The binder covers a largely helical surface on a DUF732 domain-containing protein from Mycobacteriaceae, a face that mixes small, nonpolar and polar side chains. The structures and every gain or loss in binding described here are computed, and none has been checked by experiment.

The target sequence, which may be one domain of the protein, is: MADNADSKFLNGLSYLRDTGFDVKDYNRGELIATGHLVCNLFDQGKDSPTVTGAVVGKLNMWGVRNPSYNATWIVKGATSSYCPAHNAKTGPI

The starting design, an 86-residue minibinder, is: MSSKEQEAIVKLFEKLSKGFIKALKEAEKMKLSDLGKLSSKQMEKLFNKNRPKLTEVIKKILEKEGFDGDPDEVFDYLAEVFVAML

A model of the two together, with the target as the first chain:
Amino acid sequence: MADNADSKFLNGLSYLRDTGFDVKDYNRGELIATGHLVCNLFDQGKDSPTVTGAVVGKLNMWGVRNPSYNATWIVKGATSSYCPAHNAKTGPI
Amino acid sequence: MSSKEQEAIVKLFEKLSKGFIKALKEAEKMKLSDLGKLSSKQMEKLFNKNRPKLTEVIKKILEKEGFDGDPDEVFDYLAEVFVAML
């Protein structure tokens, strides 16, 4: 189940290549850990813009273009793959 | 919260994280790639070493953008985010 969730998450991110986030350029473990960070922050009661802001910070650390746009989709992918109980926080899926 | 309000908060974090990273790079005379090589413990030490400068950068960005958040709380959040997964 966890391996399938990781594949689902990473495959969902492949669509961000055209917006400046190519999954192949980044460490797989760090991407998966970012997905879990999203879920952990929502579990702590953080709201959606705060959680998205955390992912923006990670993307800025990695030098990713369009960090706000890409972060929004990473958050949606993470809740879909790792914490579906939080899906309502990320807007329509 | 409206889509516009959410977008404004995310943009604020974009500015905060960019300013945080820039100030750290300048203080430590490091490239972004050099930061990515640090362990979580090393990164935490650099953040703590530079807390006064990083907190001041955060404060100025919050003031410029019209947010009245606590710079120390924002520092703690950003530091935790940058360290949590390295």

Binder helix 1 runs along the target from P49, past G53 and V56, to N60 and M61. Helix 2 also reaches target M61, while helix 4 lies against target T50, A54, G57 and M61. All swaps are in the binder, and each variant is built on and compared with the baseline, the best design so far.

I9N+V81W changes two nonpolar contacts: I9 in helix 1 rests on target P49, and V81 in helix 4 on target A54. In this variant, predicted recognition of the target is far poorer. The model finds no reliable placement for the binder. Asparagine is a polar partner for a proline ring, and tryptophan may be too large for the space over A54, but either swap could be responsible.

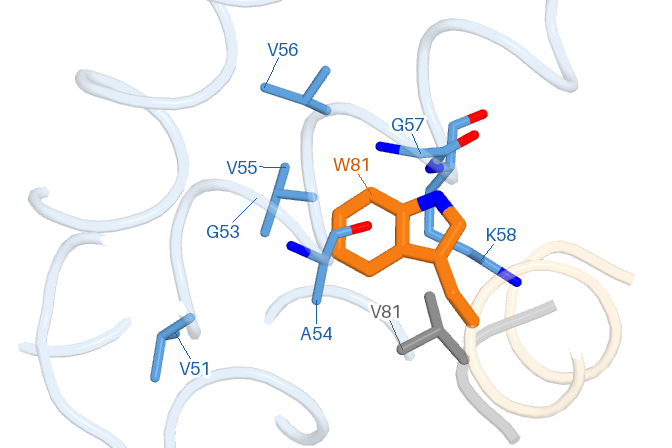
V81W, laid onto the earlier design's pose near target G53, A54 and G57, with the old side chain gray, the new one orange and target residues blue. The close-ups each come from a single predicted structure, whose polar contacts are dashed; the text goes by what most predictions agree on, which may be fewer bonds.

M43A shortens a helix 3 residue that only grazes target M61. Computationally, the binder carrying M43A binds very unfavorably compared with the baseline. Its position on the target becomes uncertain. So marginal a contact hardly explains this; the methionine may instead help hold the binder's own helices together.

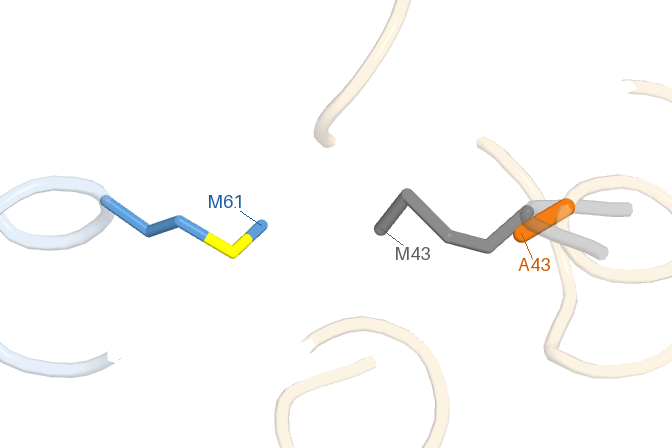
M43A beside target M61.

E14D removes one methylene from a helix 1 glutamate that touches target V56 and P67, hydrogen-bonds to target S68, and bonds through its backbone to target N60. By the model's reckoning, the E14D variant is a much stronger binder than the baseline. D14 keeps V56, gives up P67 and S68, and hydrogen-bonds to N60 with its side chain. The shorter acid probably meets the N60 amide at a better distance, with less flexibility to lose. E14D joins the baseline.

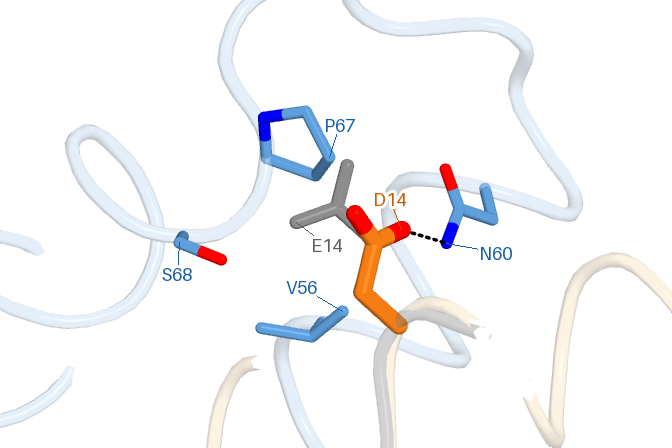
E14D with target V56, N60, P67 and S68.

D14E+F82L restores the glutamate in place of the aspartate that meets target V56 and N60, and replaces F82, which covers target G57 and M61 from helix 4. Recognition of the target is predicted to be far poorer. E14 resumes its earlier contacts, and L82 keeps both partners while adding a backbone hydrogen bond to target K58. Target M61 gains binder M43 but loses L35. Undoing E14D could account for the drop, so the cost of F82L is unknown.

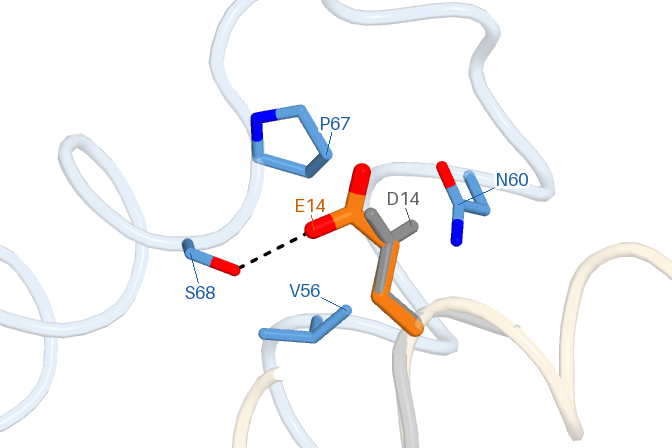
D14E with target V56, N60, P67 and S68.

Y77F removes the hydroxyl from a helix 4 tyrosine that lies against target L41, T50 and A54 and hydrogen-bonds to the T50 backbone. In the computation, this binder performs comparably to the baseline. F77 loses the hydrogen bond but keeps the packing, which suggests that the ring does most of the work. The baseline retains Y77.

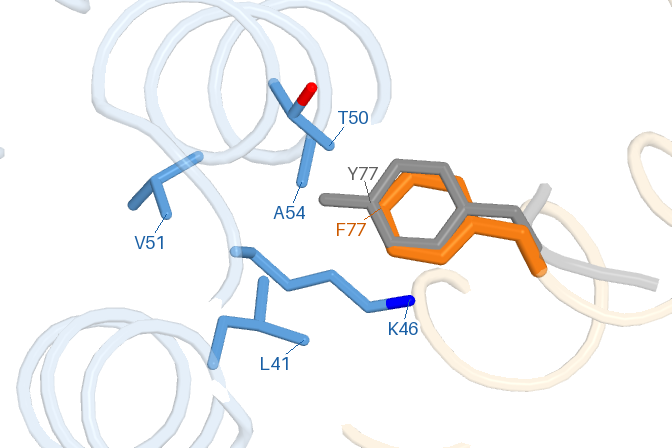
Y77F among target L41, K46, T50 and A54.

I9F puts an aromatic ring in place of the isoleucine on target P49. The model rates the I9F variant a much weaker binder than the baseline. F9 still touches P49, but other contacts rearrange: binder V10 leaves P49 as M1 arrives, and Y77 loses target L41 and shifts its hydrogen bond off the T50 backbone. The larger ring seems to disturb the seating of the binder, and a new salt bridge from binder E80 to target K46 does not compensate.

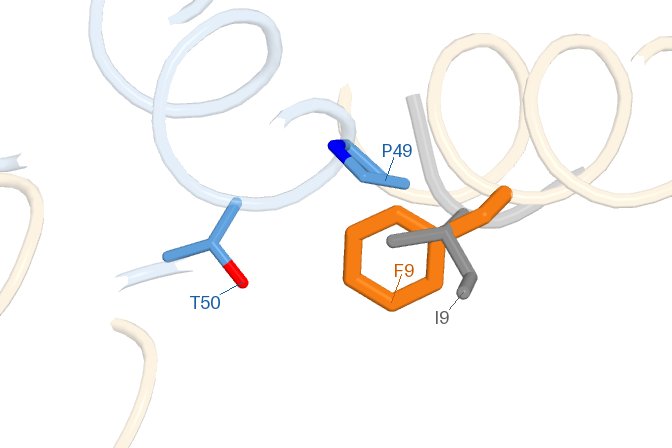
I9F next to target P49 and T50.

D14M+L86M replaces the aspartate at target V56 and N60, along with the C-terminal leucine, which has no stable partner on the target. In this variant, modelled recognition is far poorer. No dependable complex emerges. Methionine cannot reproduce the aspartate's hydrogen bond to N60, making D14M the likelier cause, although the two swaps are not separated.

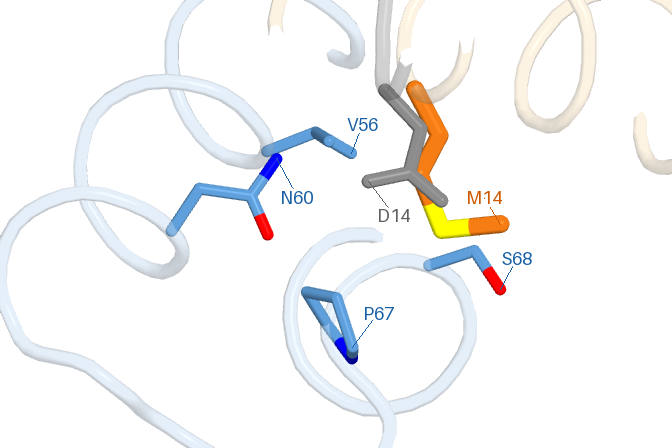
D14M near target V56, N60, P67 and S68.

Q6Y+V10M enlarges two helix 1 residues: Q6 touches target P49, and V10 nestles among target P49, T52 and S68. Computationally, the binder carrying both compares very unfavorably with the baseline. The model cannot settle on a binding arrangement. As with I9F, added bulk near P49 may keep the helix from lying close, though neither swap can be blamed individually.

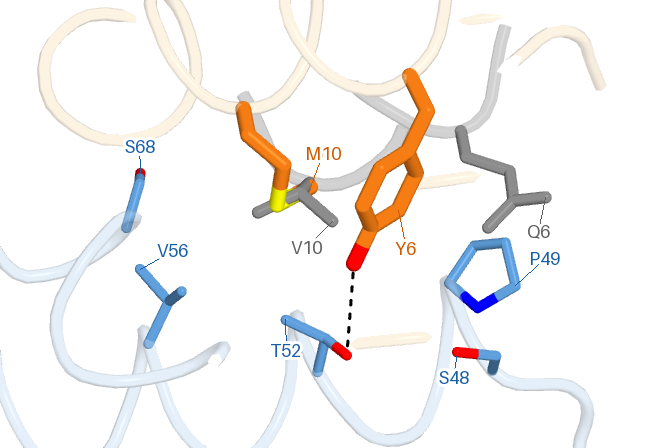
Q6Y+V10M around target P49, T52 and S68.

I21V trims one carbon from a helix 1 residue that spans target N60 and M61. By the model's reckoning, the I21V variant is a far weaker binder than the baseline. V21 still reaches M61 but no longer touches N60. The penalty is large for so conservative a swap, suggesting that isoleucine's full length is needed to fill this part of the interface.

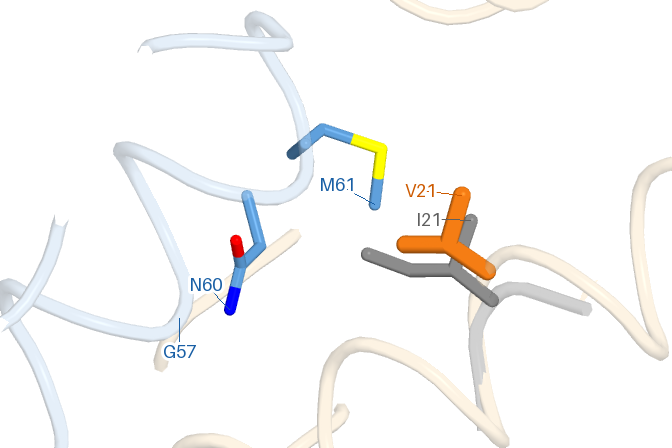
I21V against target N60 and M61.

I9V+S17V shortens the isoleucine on target P49 and replaces the helix 1 serine that hydrogen-bonds to target N60. Predicted recognition of the target is far poorer in this variant. The binder has no well-defined position. V17 lacks a hydroxyl to offer N60, and V9 may cover P49 less fully. Valine is also a modest helix former, so several explanations remain open.

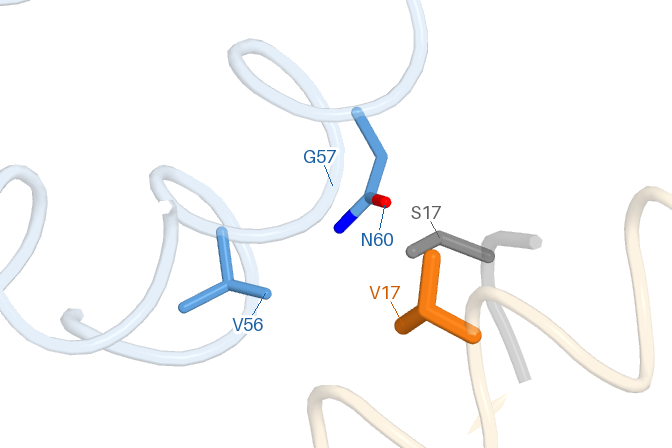
S17V near target V56, G57 and N60.

F13K+L32N makes two hydrophobic positions polar: F13 in helix 1 lies over target T50 and G53, and L32 in helix 2 touches target M61. The computed binding compares very unfavorably with the baseline. The model gives no trustworthy placement. Glycine leaves a flat patch that suits a ring and offers nothing to a lysine's charge, while asparagine is a poor match for methionine. Either mismatch might suffice.

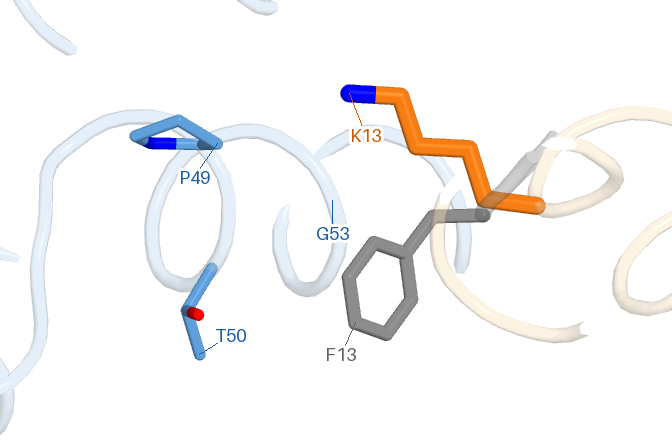
F13K over target P49, T50 and G53.

M85H+L86A alters the C-terminal tail, where M85 only brushes target K58 and L86 makes no lasting contact. The model judges this variant a stronger binder than the baseline. H85 rests against target A33, L37 and K58 and hydrogen-bonds to the A33 backbone, while A86 lightly touches target E30. Histidine's ring can both pack and hydrogen-bond, which plausibly anchors the tail, though removing the leucine may help too. Both swaps enter the baseline.

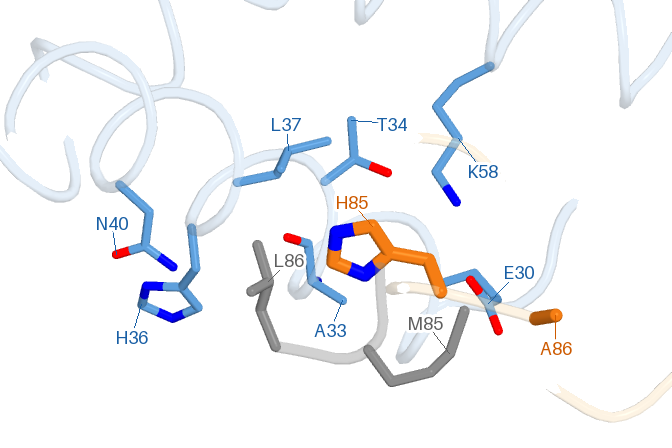
M85H+L86A with target E30, A33, L37 and K58.

M1R+L35Y changes the N-terminal methionine, which skims target D47 and P49, and a helix 2 leucine that touches target M61. In this variant, recognition is predicted to be poorer. R1 forms a salt bridge with D47 and binder A84 picks up target L37, but Y35 holds no steady contact with the target. An exposed salt bridge on a mobile terminus may be worth less than what the tyrosine disturbs near M61, though neither swap is tested alone.

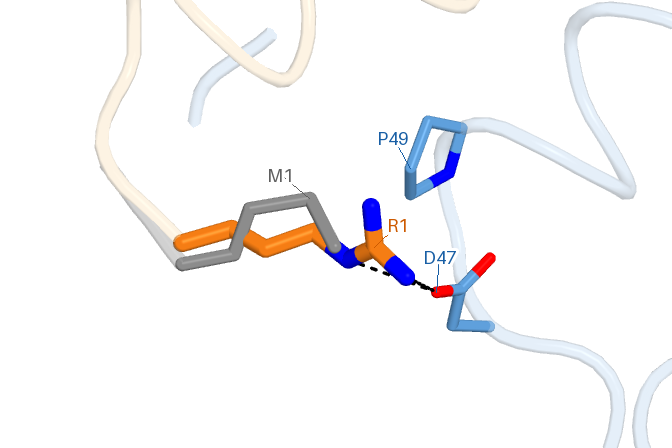
M1R beside target D47 and P49.

D14P+F82L replaces the aspartate that meets target V56 and N60 and the phenylalanine over target G57 and M61. Computationally, the binder carrying this pair binds far less favorably than the baseline. The whole binder shifts. P14 touches target G53 and V56 without bonding to N60, and L82 moves from G57 to target K58, keeping M61. Binder Q6, I9 and V10 all leave target P49, and binder E7 comes close to the like-charged target D47. Proline probably distorts helix 1 as well as removing a hydrogen bond; the share due to F82L is again unclear.

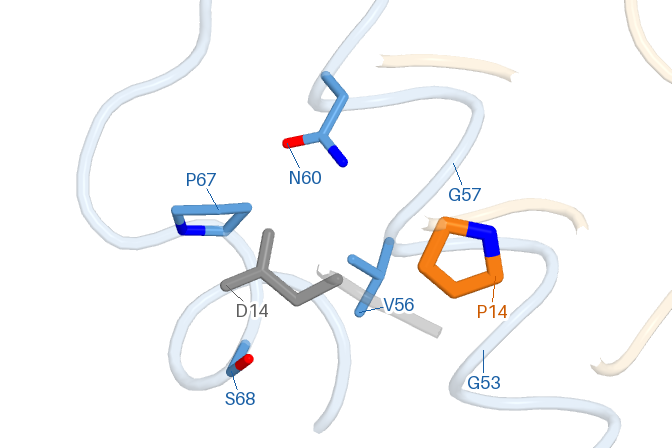
D14P with target G53, V56 and N60.

G36A+A84Y enlarges two residues without steady target contacts, one in helix 2 and one in the tail. By the model's reckoning, this variant is a stronger binder than the baseline. A36 touches target M61, while binder L35 loses that contact. Y84 lies against target H36 and L37, with a backbone hydrogen bond to target K58, and binder H85 gains a hydrogen bond to target E30. Alanine may steady helix 2 while tyrosine covers more surface, and the credit cannot be divided. The baseline takes both swaps.

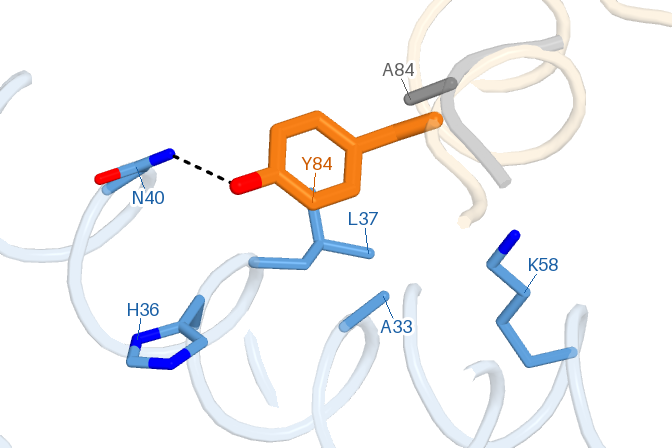
A84Y with target H36, L37 and K58.

Y77R+F82M replaces two aromatics in helix 4. Y77 now touches target L41, K46, T50 and A54 and bonds to the T50 backbone, while F82 covers target G57 and M61. Modelled recognition of the target is far poorer. R77 loses the tyrosine's contacts and places a positive charge near K46. M82 keeps G57 and M61 and adds a backbone bond to target K58, but binder V10, A36 and E80 lose their respective contacts with target S68, M61 and Q44. Lost ring packing and charge repulsion at position 77 are the likelier causes, although F82M may contribute.

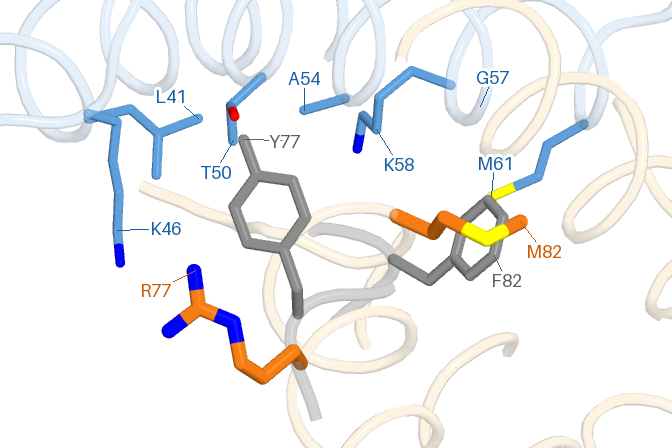
Y77R+F82M with target L41, K46, T50, G57 and M61.

Y77F, applied to this newer baseline, again removes the hydroxyl that bonds to the target T50 backbone. Computationally, the binder carrying Y77F binds comparably to the baseline. F77 preserves the contacts with target L41, K46, T50 and A54, though binder A86 lets go of target E30. The hydroxyl again appears dispensable, and with no gain the baseline keeps tyrosine.

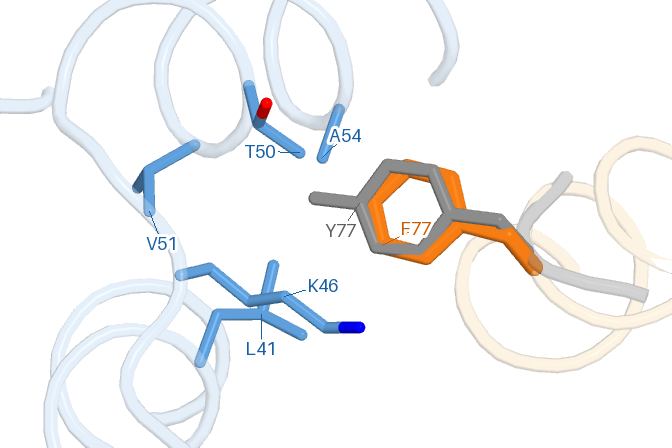
Y77F with target L41, K46, T50 and A54.

The best design overall carries E14D+G36A+A84Y+M85H+L86A. It is predicted to bind far better than the start, with a confidently modelled interface. Its sequence is: MSSKEQEAIVKLFDKLSKGFIKALKEAEKMKLSDLAKLSSKQMEKLFNKNRPKLTEVIKKILEKEGFDGDPDEVFDYLAEVFVYHA

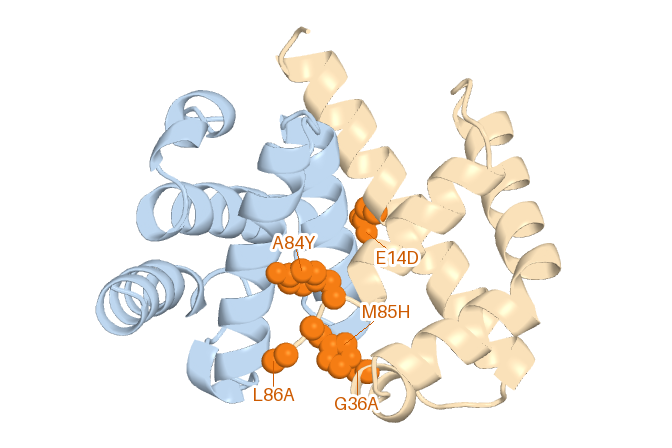
The final complex, with the target pale blue, the binder pale orange and side chains that differ from the start as orange spheres.

The predictions favor a binder that surrounds target N60 with closely fitted side chains: aspartate at 14, serine at 17 and isoleucine at 21. Single swaps support D14 and I21, while the case for S17 rests on a pair. Around target P49 they favor keeping Q6, I9 and V10, with F13 over target G53. Target M61 is best served in these models by nonpolar neighbors, including L32, A36 and F82, and M43 is worth keeping despite its slight contact. Position 77 suits an aromatic ring, with or without a hydroxyl. In the tail, Y84, H85 and A86 extend the interface to target H36, L37 and E30, though each arrives as part of a pair.

The predictions disfavor extra bulk at target P49 and shortening of I21 or M43. Less certainly, because the evidence comes from paired swaps, they argue against a large residue over target A54, polar replacements for hydrophobic contacts, a positive charge near target K46, and proline within helix 1. A new salt bridge is no guarantee of a predicted gain on this surface, where close fit appears to matter more.